# Editing a Minibinder Against a PBP Domain-Containing Protein

The target was a PBP domain-containing protein from *Zhongshania aliphaticivorans*.

Target sequence: MTGIAGLPVCQFIICLRQRAIHTLLLLLASINAFGNAGDNAEPSFVVVVNKTVPEARLTPVDLRAIFSIRKRSWSDGSPIRVFVLQESDSLHHQFCQSALHSYPYVLRDHWDRMTFSGTGVAPTVVKNQQEMVHMVVKTPGAIGYVHTSSILDENHNLTVTYSYPERSYSYSEEQ

Starting minibinder: MIEAMRAFFRELLRRRADLPEFDRLTEEFLRENPGIGPRADAFVSFMYLFLDDEDVDEEEALRDFDLFFSN

All structures and effects on binding were computed, and none was tested by experiment.

## Step 1: D to E at position 23

The binder's D23, in its second helix, made no lasting contact with the target. Taken on its own, the edit to E appeared binding-neutral in the prediction. E23 found no steady partner either, so a longer side chain with the same charge probably mattered little here. The starting design remained the baseline.

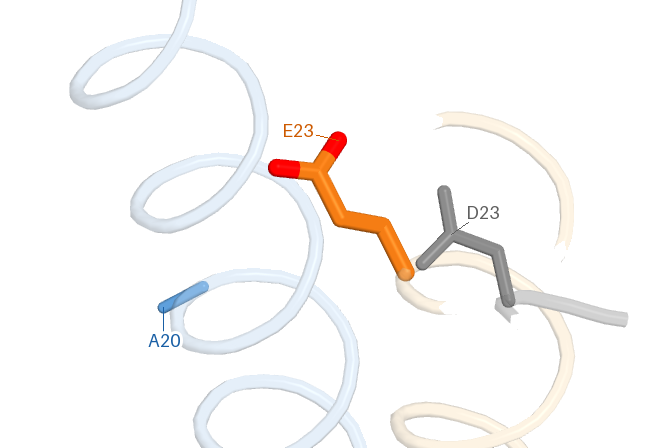
D to E at position 23 with target A20, showing the old side chain in gray, the new one in orange and the target in blue. Here and below, any dashes link polar atoms that lie close in one sampled model; the text goes by what most predictions agree on, which may be fewer bonds.

## Step 2: F to S at position 22, A to P at position 42, F to Y at position 68

The binder's F22, in helix 2, had no steady target contact, and A42, in helix 3, only grazed target Y105 and V106. F68, in helix 4, lay against target V106, D109, H110 and R113, with a backbone hydrogen bond to R113. For this variant, the predicted strength of binding grew.

S22 stayed clear of the target, P42 rested on target Y105, and Y68 kept the old ring's contacts. Binder S45 gained hydrogen bonds to target S102 and the backbone of Y103, while binder V56 left target R70. Proline restricts the backbone and may have helped position helix 3, but no edit could be credited alone. All three entered the baseline.

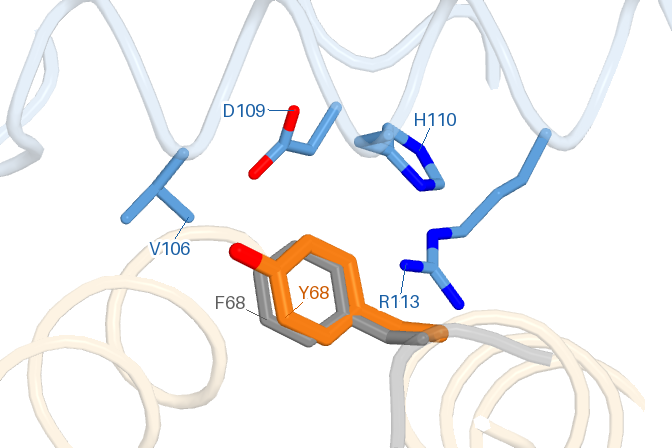
F to Y at position 68 with target V106, D109, H110 and R113.

## Step 3: F to H at position 50

The binder's F50, in helix 3, leaned on R70 in a target loop. With H there, the binder was expected to bind much less tightly, and no reliable bound arrangement emerged. A benzene ring can lie favorably against arginine's flat, charged end, and the smaller, more polar histidine ring may have done this poorly. F50 was kept.

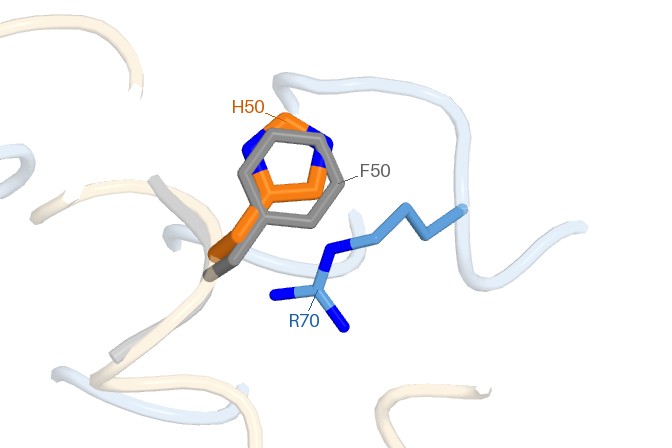
F to H at position 50, overlaid on the earlier pose with target R70.

## Step 4: F to E at position 46, L to Q at position 49, S to E at position 70

In binder helix 3, F46 brushed target V106 and H110, while L49 nestled against target S68, S102 and L107 and hydrogen-bonded through its backbone to R70. The binder's loop residue S70 just reached target R113. Swapping in the three edits gave a far weaker predicted binder.

The variant could not be placed on the target with confidence. Making two nonpolar residues polar may have spoiled the packing of helix 3, although the individual effects were not separable. The baseline stood.

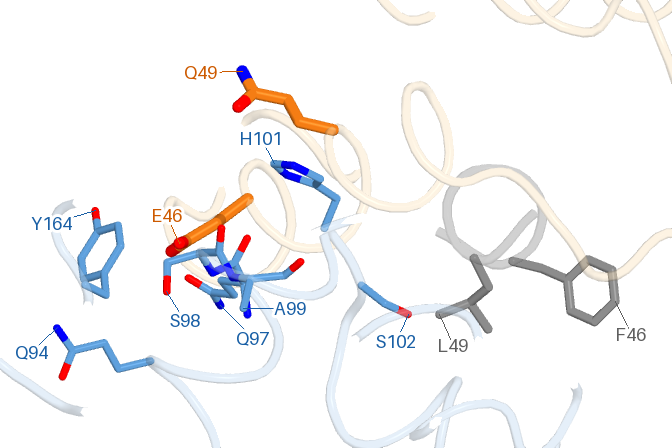
L to Q at position 49 and F to E at position 46, overlaid on the earlier pose with target residues including H101 and S102.

## Step 5: S to N at position 45, D to R at position 53, S to E at position 70

The binder's S45, in helix 3, hydrogen-bonded to target S102 and Y103 and touched V106. D53, in the following loop, lay on target V61 and formed a salt bridge with target R70. Binder S70 lightly touched target R113. Together, these edits tended to worsen predicted binding severely.

The complex was too uncertain to show new contacts. Arginine at 53 would face a like charge, and asparagine might crowd the space that serine occupied, but neither explanation was tested separately. None of the edits was kept.

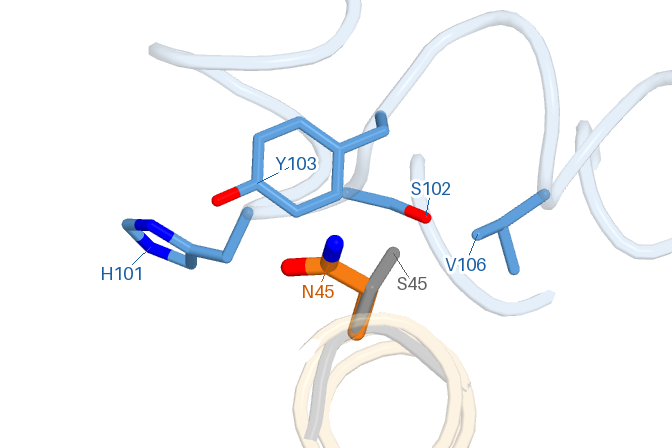
S to N at position 45, overlaid on the earlier pose with target H101, S102, Y103 and V106.

## Step 6: D to E at position 53, E to D at position 60, Y to F at position 68

The binder's D53 touched target V61 and paired with R70. In helix 4, E60 had no regular target partner, and Y68 covered target V106, D109, H110 and R113. Taken as a set, the edits appeared to disfavor binding strongly in the model.

Although each was chemically conservative, no dependable complex resulted. F68 had been compatible with the starting interface, so suspicion fell partly on the acids: E53 might misplace the salt bridge, and aspartate suits helices less well than glutamate. The cause remained unresolved, and the baseline was unchanged.

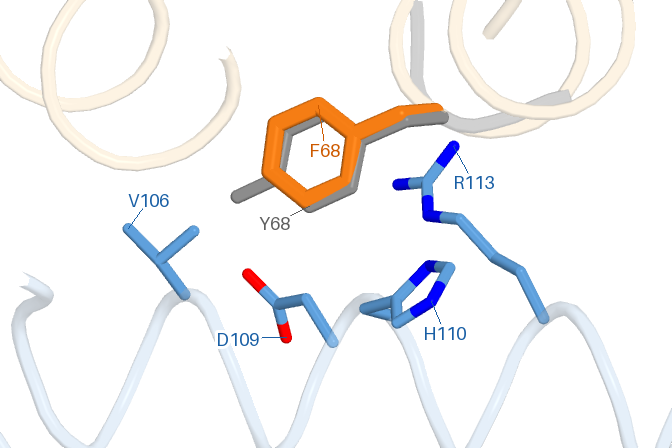
Y to F at position 68, overlaid on the earlier pose with target V106, D109, H110 and R113.

## Step 7: L to R at position 67

The binder's L67, in helix 4, sat against target R113 and S117, with a backbone hydrogen bond to R113. For the R variant, the computed strength of binding shrank.

R67 kept the hydrogen bond but traded those packing contacts for target T119. It probably fitted the target helix less snugly, while also bringing positive charge near R113. L67 stayed.

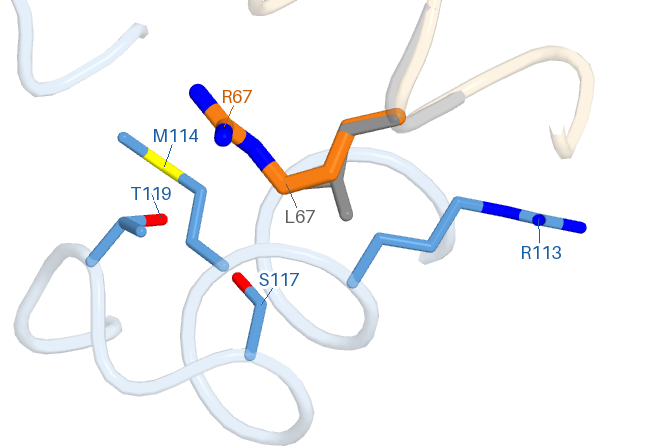
L to R at position 67 with target R113, M114, S117 and T119, the old binder overlaid on the new pose.

## Step 8: D to K at position 52

The binder's D52, in the loop after helix 3, made only glancing contact with target V61 and R64. With K in its place, the binder was expected to bind far less tightly.

K52 still grazed V61 but no longer reached R64, and binder Y48 lost contact with target H101. Charge reversal near R64 was a plausible cause, since electrostatic forces act beyond direct contact. The edit was dropped.

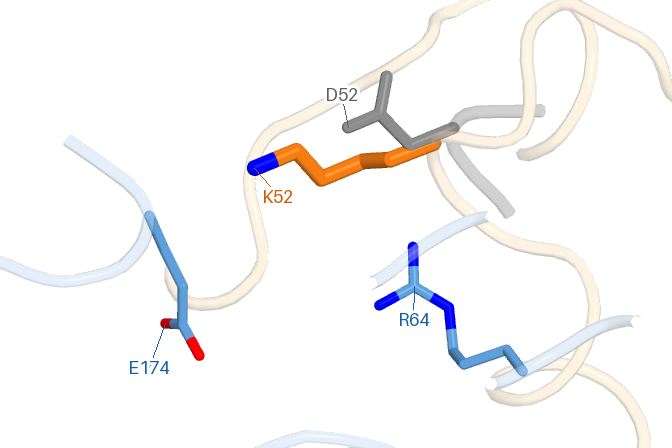
D to K at position 52 with target R64 and E174.

## Step 9: F to E at position 69

The binder's F69, in helix 4, had no sustained contact with the target. With E swapped in, the design ended up a much weaker binder by prediction, with no trustworthy placement on the target.

The interface contacts did not explain this. The ring may have supported the binder's own fold, a role that a charged side chain would fill poorly. F69 was retained.

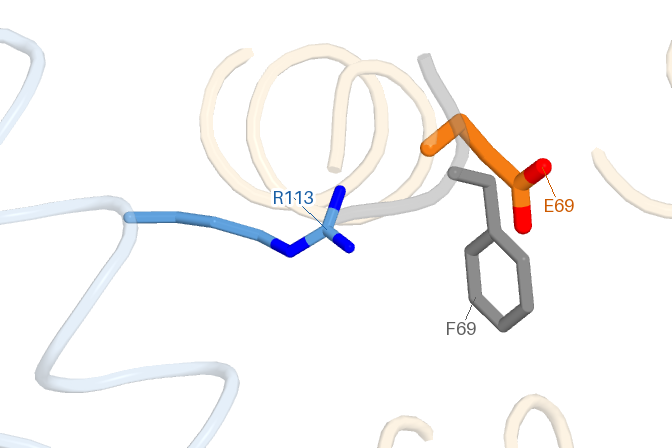
F to E at position 69, overlaid on the earlier pose with target R113.

## Step 10: F to W at position 50

The binder's F50 still rested on target R70. The edit to W tended to worsen modeled binding sharply.

W50 touched both R70 and H110 of the target. Binder L49 gained target H110 but lost S68, binder D64 exchanged H110 for a salt bridge with target R113, and binder L51 lost its backbone hydrogen bond to target R64. The double ring was probably too bulky to fit without disturbing its neighbors. The baseline kept F50.

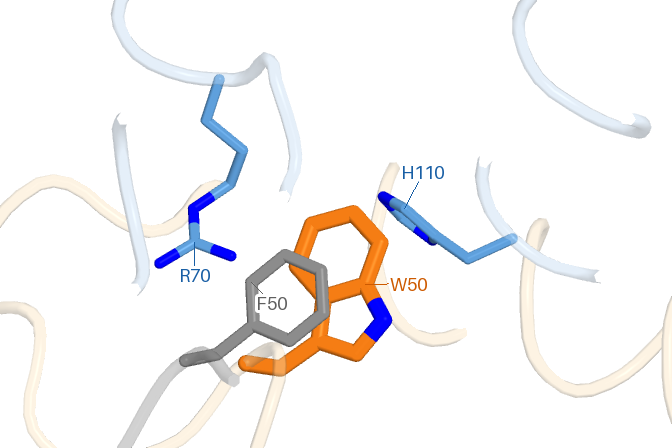
F to W at position 50 with target R70 and H110.

## Step 11: F to Y at position 50

The starting point was again the binder's F50 against target R70. Taken on its own, the edit to Y appeared to favor binding in the prediction.

Y50 kept the R70 contact as the binder shifted. Binder F46 settled onto target H110 and binder L67 reached M114, while binder P42 left target Y105. Unlike histidine and tryptophan, tyrosine preserves the single six-membered ring, which may have suited this space, although the contacts showed no direct role for its hydroxyl. Y50 joined the baseline.

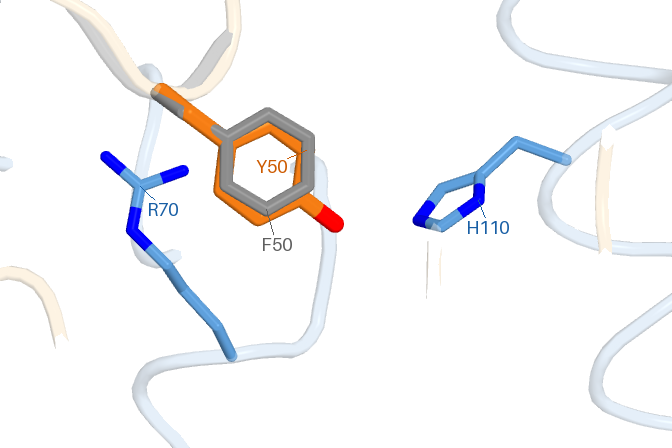
F to Y at position 50 with target R70 and H110, the old binder overlaid on the new pose.

## Step 12: V to T at position 44

In the new baseline, the binder's V44, in helix 3, touched F12 and I13 near the target's N terminus. For the T variant, the predicted strength of binding shrank greatly.

T44 held no steady target contact, and the binder moved. Its D52 gained target V61 and a salt bridge with R64, but S45 and Y48 lost their backbone hydrogen bonds to target S102 and R64, and F46 left target H110. Threonine has valine's shape with a hydroxyl replacing a methyl, so the position probably needed a nonpolar surface. V44 remained.

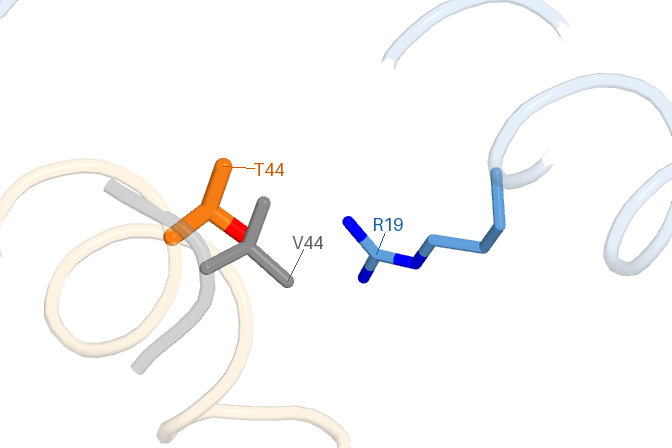
V to T at position 44 with target R19, the old binder overlaid on the new pose.

## Step 13: L to I at position 49

The binder's L49 lay among target S68, S102 and L107, its backbone bonded to R70. With I there, the binder was expected to bind much less tightly, and its position on the target became uncertain.

Isoleucine is just as nonpolar but branches closer to the backbone. The site therefore seemed to require leucine's shape, an inference also consistent with the earlier variant containing Q49. L49 was kept.

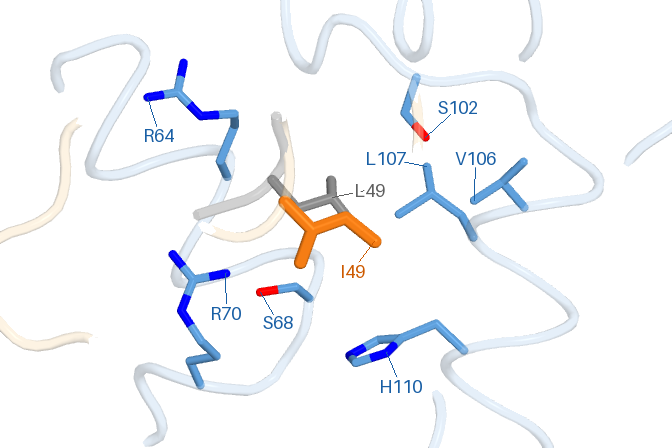
L to I at position 49 with target residues including S68, R70, S102 and L107.

## Step 14: F to L at position 46, D to Q at position 64, L to I at position 67

The binder's F46, in helix 3, and D64, in helix 4, both touched target H110. L67 lay on target R113, M114 and S117 and hydrogen-bonded to R113 through its backbone. Swapping in all three edits left a far weaker predicted binder.

L46 and Q64 kept H110, and Q64 added target M114, but I67 lost both M114 and the hydrogen bond. The binder shifted, and its S45 lost its hydrogen bonds to target S102 and its packing on Y103. Repacking around H110 may have pulled helix 3 out of alignment, though no single edit could be blamed. The baseline stood.

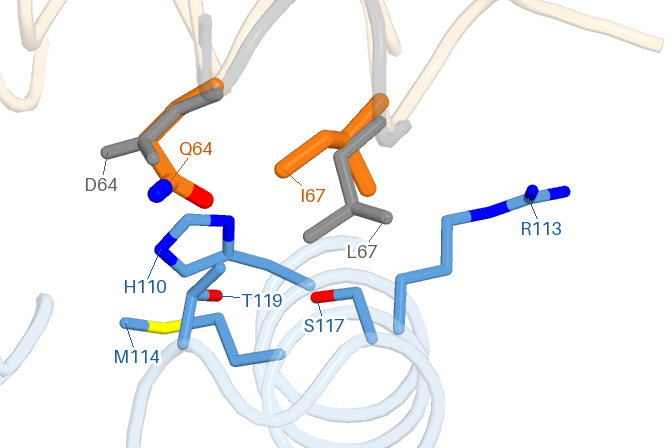
L to I at position 67 and D to Q at position 64 with target H110, R113, M114, S117 and T119.

## Step 15: D to A at position 41, Y to S at position 48, S to G at position 70

In binder helix 3, D41 rested on target Y103, while Y48 touched target I13 and made a backbone hydrogen bond to R64. Binder S70 now had no steady target contact. This combination tended to improve predicted binding.

A41 only skimmed target Y103 and Y105, and G70 stayed clear. S48 kept the R64 bond, lay against target H101 and hydrogen-bonded to its backbone. As the binder shifted, its Y50 gained a hydrogen bond to target H110, while F46 left H110 and L51 lost its bond to target R64. Smaller side chains may have let helix 3 seat better against the target loop, but the gain belonged to the group. All three were carried forward.

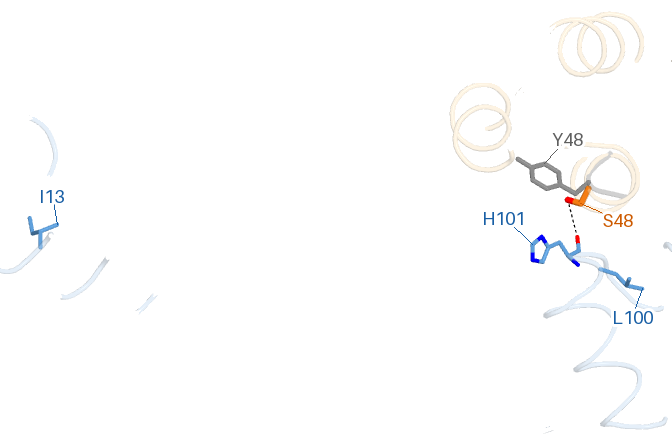
Y to S at position 48 with target I13, L100 and H101.

## The resulting design

The best design combined the edits from steps 2, 11 and 15. It had a confidently modeled interface and was predicted to bind far better than the start.

Final sequence: MIEAMRAFFRELLRRRADLPESDRLTEEFLRENPGIGPRAAPFVSFMSLYLDDEDVDEEEALRDFDLYFGN

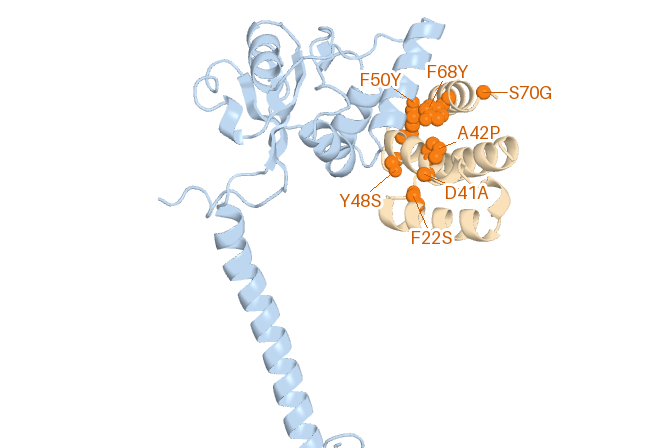
The whole final complex, with the target pale blue, the binder pale orange and side chains that differ from the start shown as orange spheres.

## What the target wanted from a binder

The predictions favored an interface carried by binder helices 3 and 4 and the loop between them. In helix 3, small serines at 45 and 48 hydrogen-bonded to the target's H101 to Y103 loop, although neither was varied alone. Position 49 favored leucine against target S68, S102 and L107. Position 50 favored tyrosine, which lay on target R70 and ultimately bonded to H110.

The binder's loop suited acidic residues, with D52 near target R64 and D53 paired with target R70. In helix 4, D64 touched target H110, nonpolar L67 covered target R113, M114 and S117, and aromatic Y68 spanned target V106, D109, H110 and R113, finally adding a hydrogen bond to D109.

The predictions argued against positive charge at binder positions 52 and 67, and probably 53. They also disfavored histidine or tryptophan at 50, isoleucine at 49, and polar replacements for V44 or F69, even though F69 made no steady target contact.